User: How can a helical minibinder hold on to a surface where exposed nonpolar side chains lie among acids and lysines? The target is a bacterial YraN family protein.

Target sequence: MNRTQKGKLIEKKAQDIIAQEGYWIEKARCAKYQAQDLFGCWDLVAVGKKEILFIQVSSERFSSRSRSDQERMFAFPRPPHTSKEYWRWNEKSNKFEITTI

Starting binder: NLSEAALKKVSPPAREVLIKIYREGMSKVSPVLKDLDDLSDDERKEKLKIVGEQKQAANDAVDKYKLSDDDKAKVKKILRHKFLEDIQKIY

The two are predicted to dock like this:
């Protein structure tokens, strides 16, 4: 399984977990000649009754991402009732480690 | 269980609220986390529904306390992450 297929599998897993929480989910779309990430930095947007989540899903630790990626996610605005989350898949423990940006 | 590190991230009044809400939610979630072997798809969905409902109830309960908006946000974040650990055990 190549990295693109693995990345899609963990994104699907994250979607399934969030859907079980009752959120309405929109995911980044793969489009010809267009950025895949929502607003250039999120894989998922989840809309719940009282909050909106912006989620990046990855197998790499946030600290291992390029500085420009980290700065883009930090700079993204966080109005009231929103949260920016990083879902890091840990293959050894077979679960996501979830942190807030 | 709530770690000392998680408890130290919030003010003492917020800490008391966090502990109370978490314990109440866990009294309803802990039975659901038993017997996770050989679950049918329907049994798994029912367990996930119960944990999801308690996660939402815990989140709503935070708003009923007199805490700053910052403290409420911190408490909600900790609660969400703790219940997601439980969801991942089922999933």
């Amino acid at each position: 399984m190549n990295r693109t297929q693995k990345g899609k599998l963990i994104e699907k897993k994250a979607q399934d977990i969030i859907a079980q929480e009752g959120y309405w989910i929109e995911k980044a779309r793969c489009a010809k000649y267009q950025a895949q990430d929502l607003f250039g930095c999120w894989d998922l947007v989840a809309v719940g009754k009282k909050e909106i989540l912006f989620i990046q899903v990855s197998s790499e630790r946030f600290s291992s991402r390029s500085r420009s990626d980290q700065e883009r996610m930090f700079a993204f605005p966080r109005p009231p009732h929103t949260s920016k989350e990083y879902w890091r898949w840990n293959e050894k423990s077979n679960k996501f480690e979830i942190t807030t940006i | 269980n709530l770690s000392e590190a998680a408890l130290k991230k919030v003010s003492p009044p917020a800490r008391e609220v966090l502990i109370k809400i978490y314990r109440e939610g866990m009294s309803k979630v802990s039975p659901v986390l038993k017997d996770l072997d050989d679950l049918s798809d329907d049994e798994r969905k029912e367990k996930l529904k119960i944990v999801g409902e308690q996660k939402q109830a815990a989140n709503d309960a935070v708003d009923k306390y007199k805490l700053s908006d910052d403290d409420k946000a911190k408490v909600k974040k900790i609660l969400r992450h703790k219940f997601l650990e439980d969801i991942q055990k089922i999933y």

Advisor: It has to cover the nonpolar groups while leaving nearby charges either paired or in water. The starting design, our first baseline, approaches the site mainly with helices 3 and 4. All structures and outcomes here are computed; none of these binders has been made or assayed.

User: What does the binder substitution D63Y do?

Advisor: D63, on helix 3, forms a salt bridge with target K50. Predicted affinity rises with tyrosine, which enters the baseline. Y63 rests against K50, suggesting that a ring along the lysine's hydrocarbon stem can replace a charge pair. Nearby, binder D60 loses its own bridge to K50.

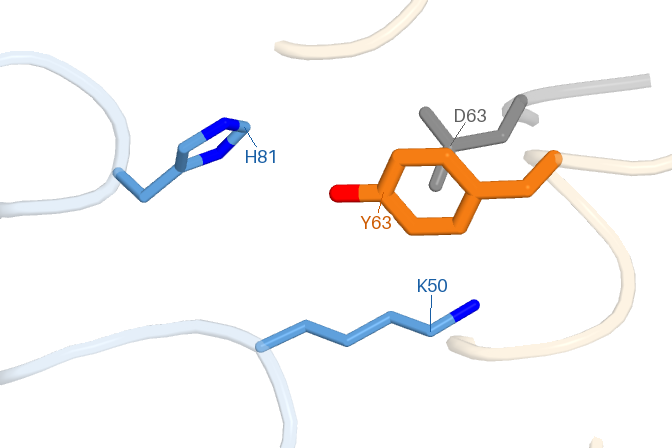
D63Y near target K50 and H81, with the old side chain in gray, the new one in orange and target residues in blue. Throughout, dashed lines are the polar contacts of just the one model drawn; a bond that most other predictions lack is treated as absent in the text.

User: How about L48E, D60R and L84A together?

Advisor: On helix 3, L48 touches target Q20 and D60 now pairs with target K49. On helix 4, L84 lies against target E21 and W87. The variant scores far below the baseline and is dropped. It has no reliable docked arrangement, so the cause is uncertain: lost leucine packing and an arginine facing a lysine are both plausible.

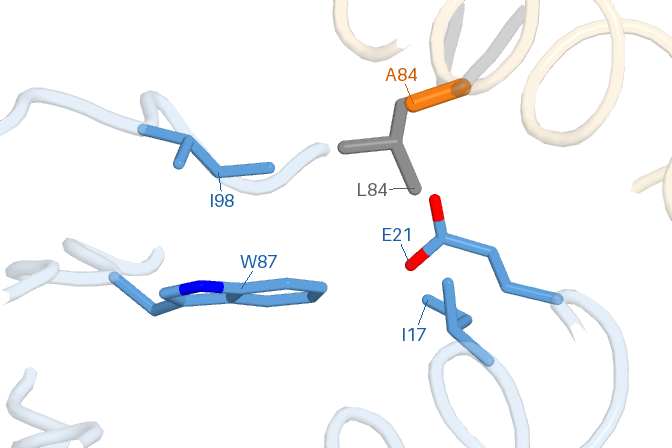
L84A laid onto the earlier design's pose, with target I17, E21, W87 and I98.

User: And Q88E alone?

Advisor: Q88, on helix 4, fits against target I17, K95 and F96 and hydrogen bonds to the F96 backbone. Glutamate is expected to reduce affinity sharply, so Q88 stays. The binder can no longer be placed with confidence. Glutamate has nearly the same shape, so the likely trouble is losing the amide's hydrogen bond donor or putting a charge in a sheltered spot.

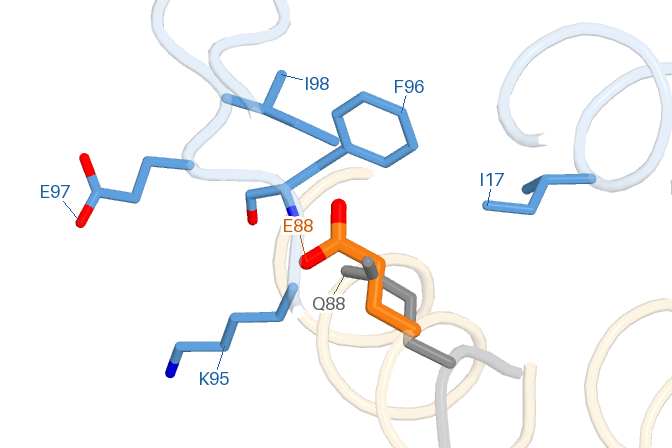
Q88E with target I17, K95, F96, E97 and I98.

User: What happens with K55F, R80Y and L84K?

Advisor: K55, on helix 3, touches target E21, hydrogen bonds to target Y23 and pairs with target E51. R80, on helix 4, bridges target E21 and E85, while L84 covers target E21 and W87. Predicted affinity falls steeply, and the baseline stands. No dependable complex emerges. Removing salt bridges and adding charge at a packing position could each contribute.

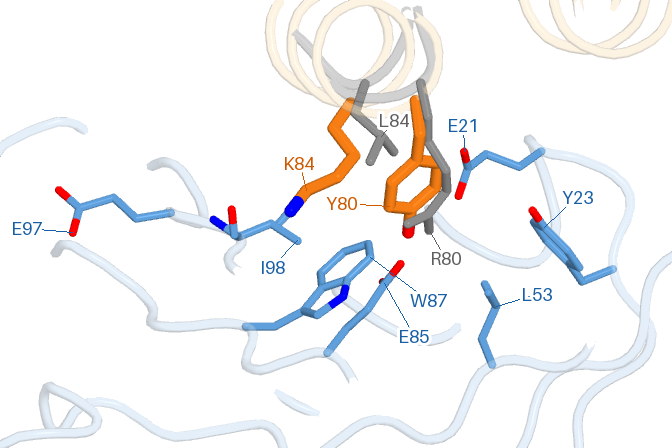
R80Y and L84K laid onto the earlier design's pose, with target E21, Y23, L53, E85, W87, E97 and I98.

User: What if the step is just R80K?

Advisor: Besides pairing with both target glutamates, R80 leans on one of them, E21. Lysine is far inferior by the score and is not kept. Its binding geometry is unresolved, but positive charge alone appears insufficient. Arginine's broad guanidinium group can probably span two carboxylates in a way that lysine's single amine cannot.

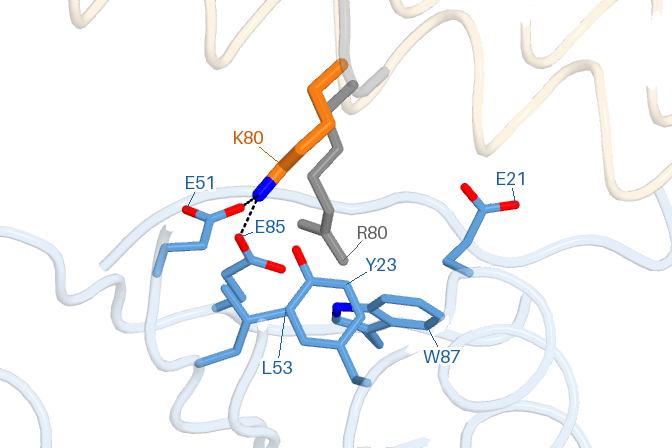
R80K with target E21, Y23, E51, L53, E85 and W87.

User: How do D60E and Q88N fare?

Advisor: D60 pairs with target K49, and Q88 reaches the backbone of target F96. The pair scores far below the baseline and is set aside, with no trustworthy pose to inspect. Asparagine may be too short to reach that backbone, although the longer acid at position 60 could share the blame.

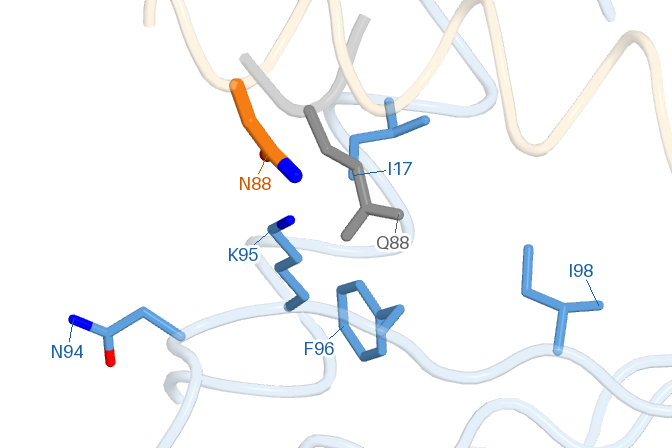
Q88N with target I17, N94, K95, F96 and I98.

User: What about L48F, N59A and R80Q?

Advisor: L48 meets target Q20, N59 on helix 3 grazes target E51, and R80 holds the two target glutamates. This combination is expected to reduce affinity greatly, so it is discarded. Its contacts cannot be assigned. Losing arginine is a reasonable suspect given R80K, but this step does not separate the substitutions.

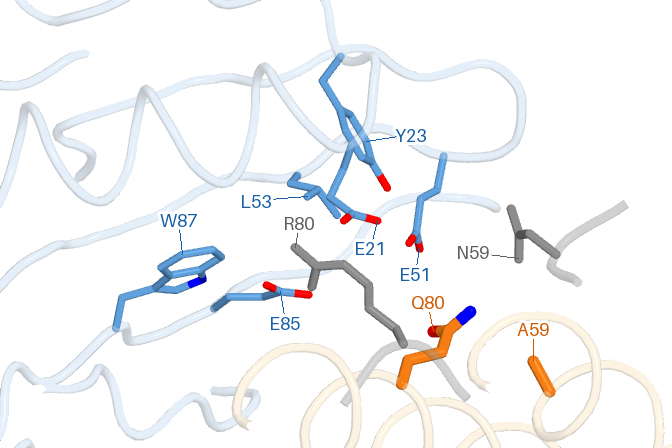
R80Q and N59A with target E21, Y23, E51, L53, E85 and W87.

User: And K55Q, A73E and Y91Q?

Advisor: K55 engages target E21, Y23 and E51, whereas A73 on helix 4 has no consistent partner. Y91, at the binder's tail, touches target D16 and I17 and hydrogen bonds to the former. The variant is superior by the score and becomes the baseline. Q55 lies against target E21 and hydrogen bonds to it, E73 brushes target H81, and Q91 skims target D16, I17 and Q20. The new hydrogen bond may help, but several contacts are given up, so the gain has no clear structural explanation.

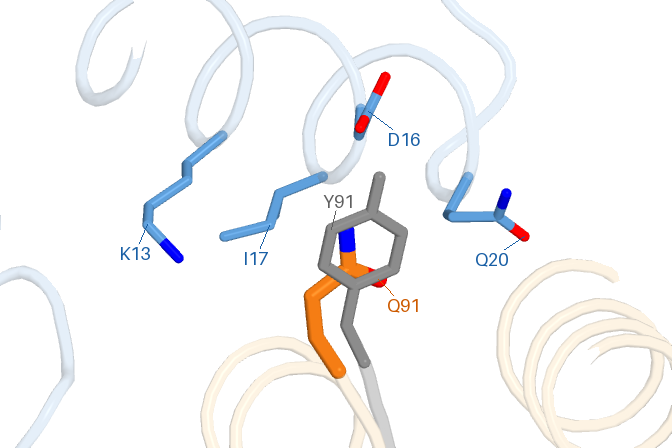
Y91Q with target K13, D16, I17 and Q20.

User: What does Y63M do from there?

Advisor: Y63 still rests on target K50. Predicted affinity falls a long way, and tyrosine is retained. Methionine finds no lasting contact, and two salt bridges disappear: binder D60 to target K49 and binder K76 to target E51. The flexible chain seems to offer neither tyrosine's flat face nor aspartate's charge.

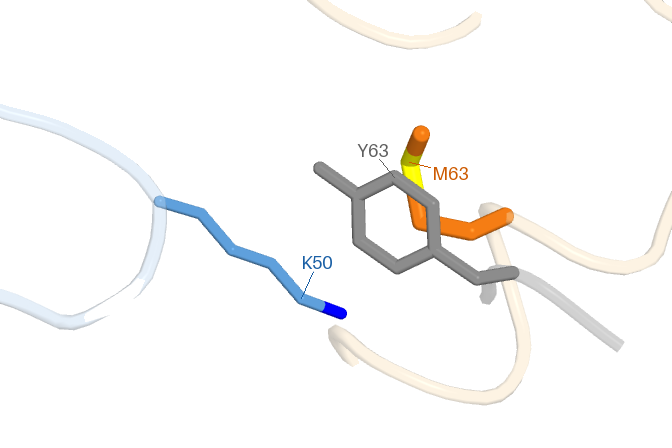
Y63M beside target K50.

User: How about R23N with Q55L?

Advisor: Binder R23, on helix 2, has no regular contact with the target, while Q55 hydrogen bonds to target E21. The result is far inferior by the score, and neither substitution is kept. N23 remains unengaged, and L55 touches E21 without the hydrogen bond. Binder D60 and Y63 change partners, and L84 loses contact with target E21. Covering a carboxylate with a nonpolar group is a likely cost, though R23N cannot be excluded.

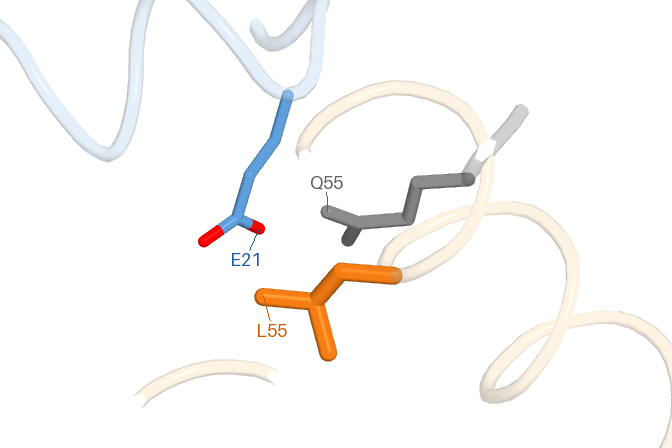
Q55L beside target E21.

User: What if Y63D restores the original residue?

Advisor: This removes the ring that lies on target K50. It scores below the baseline, which stays unchanged. D63 regains its salt bridge, but binder K76 now sits near the like-charged K50 and loses target E51, while D60 loses target K49. One recovered pair apparently does not cover those costs.

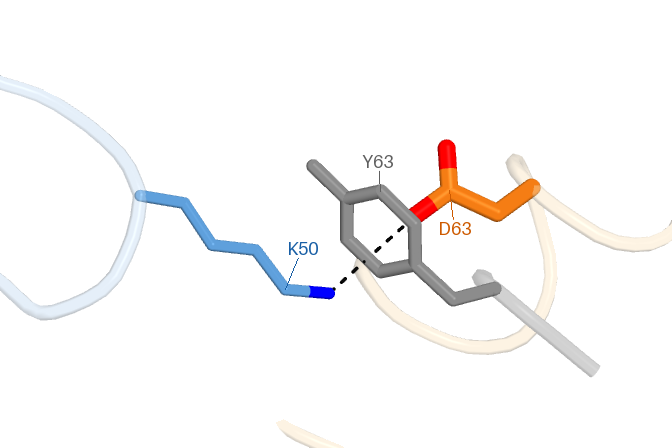
Y63D beside target K50.

User: What comes of G52N and D60W?

Advisor: G52, on helix 3, only just reaches target Q20, and D60 pairs with target K49. Predicted affinity falls heavily, so both are left behind. No convincing bound structure is found. Asparagine may fit poorly, or the bulky tryptophan may disrupt the charged edge of the site.

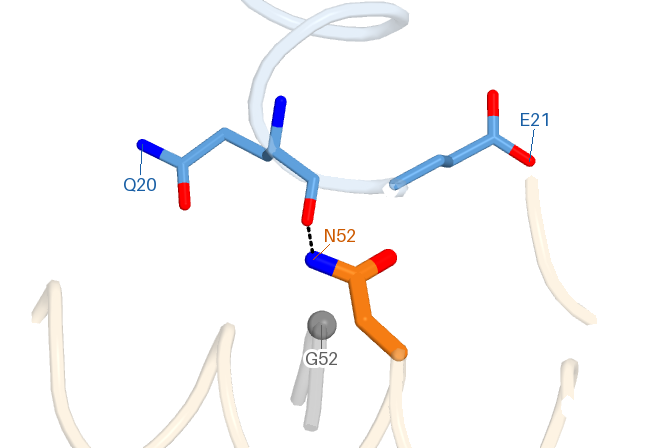
G52N with target Q20 and E21.

User: And L48F by itself?

Advisor: L48 sits against target Q20. Phenylalanine scores far below leucine, which remains in place. Yet F48 touches target D16, I17 and Q20, and binder L84 gains target I98. These contacts do not explain the loss, though the larger ring might strain the fit.

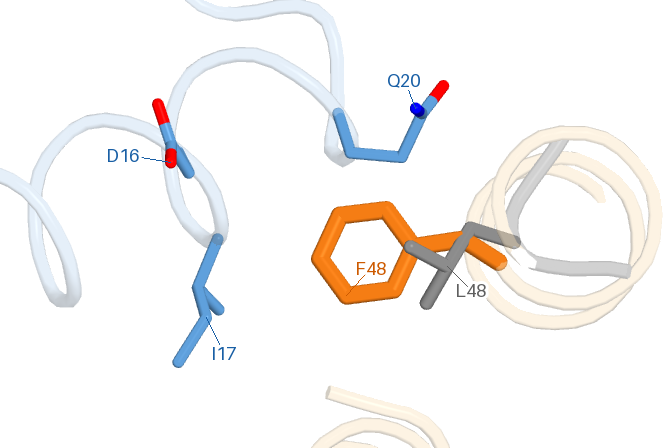
L48F with target D16, I17 and Q20.

User: What about G52V together with Y63D?

Advisor: G52 makes only glancing contact with target Q20, and Y63 lies on target K50. This step is expected to enhance affinity, and both substitutions join the baseline. V52 nestles against target Q20 and E21, while D63 only brushes K50. Binder N59 and D60 gain polar contacts with K50, and E73 pairs with target R78. The bridges to target K49 and E51 are lost, as is binder I87's contact with target I17.

Since Y63D alone scores below the same baseline, the credit points to valine. It probably fills space that glycine leaves empty, and may also steady the helix.

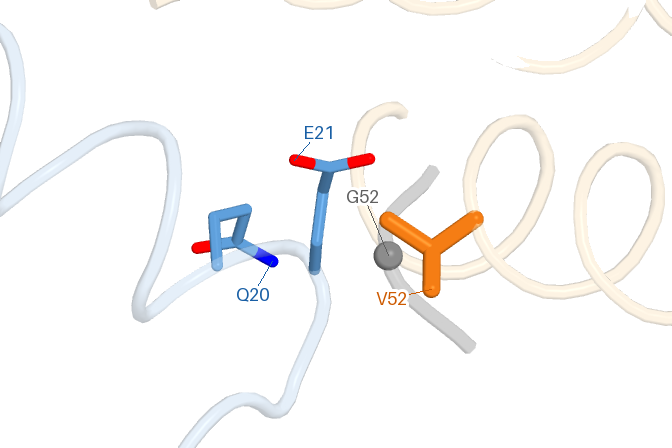
G52V with target Q20 and E21.

User: How do K76G and K89D affect things?

Advisor: Neither of these helix 4 lysines has a stable target partner at this point. Predicted affinity rises, and both substitutions are carried forward. D89 forms a salt bridge with target K95, while G76 stays unengaged. Binder R80 adds a hydrogen bond to target Y23, N59's bond to target K50 now involves backbone, and D60 loses its bridge to that lysine. Reversing the charge near K95 is an appealing explanation, but removing K76 may matter too.

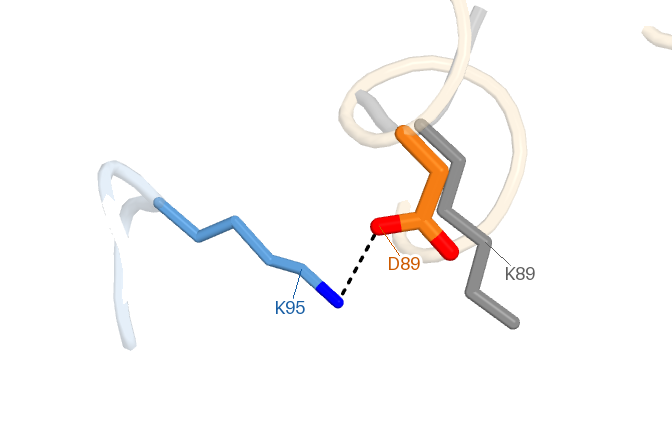
K89D beside target K95.

User: And Q55Y with D89Y?

Advisor: Q55 hydrogen bonds to target E21, and D89 pairs with target K95. The double tyrosine variant is far inferior by the score and is rejected. Its placement on the target is uncertain. Either ring could displace a useful polar interaction or crowd the interface.

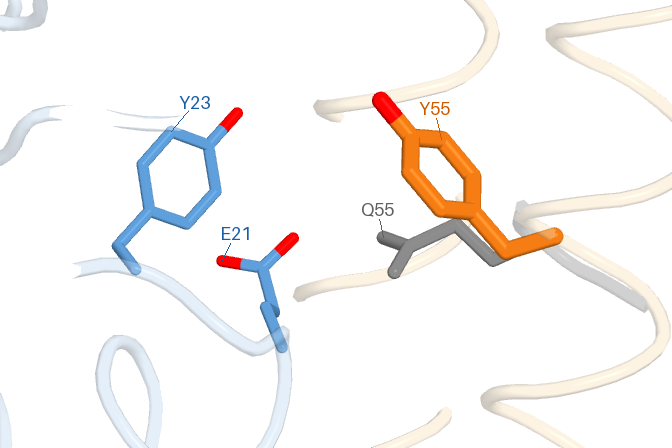
Q55Y laid onto the earlier design's pose, with target E21 and Y23.

User: Which design comes out best overall?

Advisor: The baseline carrying G52V, K55Q, A73E, K76G, K89D and Y91Q, with position 63 back at aspartate. It scores far above the start, and its interface is predicted with confidence.

Final binder: NLSEAALKKVSPPAREVLIKIYREGMSKVSPVLKDLDDLSDDERKEKLKIVVEQQQAANDAVDKYKLSDDDKEKVGKILRHKFLEDIQDIQ

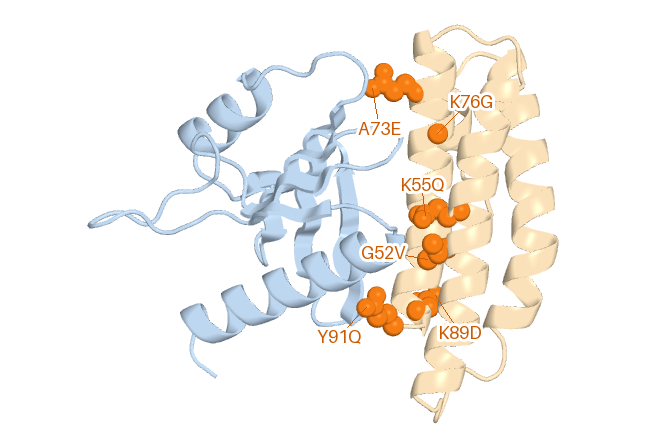
The whole final complex, with the target in pale blue, the binder in pale orange and side chains that differ from the start as orange spheres.

User: So what does this target want from a binder?

Advisor: On helix 4, the predictions favor arginine at 80 to bridge target E21 and E85, and glutamine at 88 to bond to the backbone of target F96. Between them, L84 covers target E21, W87 and I98, although it is never varied alone. On helix 3, they favor aliphatic side chains, L48 and V52, against target Q20.

With support only from combined substitutions, they also favor glutamine at 55 facing target E21, and acids at 73 and 89 facing target R78 and K95. Position 63 does best with a partner for target K50: tyrosine scores above aspartate in direct comparisons, though it is untried alongside V52.

The predictions argue against even the similar-looking R80K and Q88E, against phenylalanine at 48 and methionine at 63, and, less certainly, against leucine or aromatic rings at 55.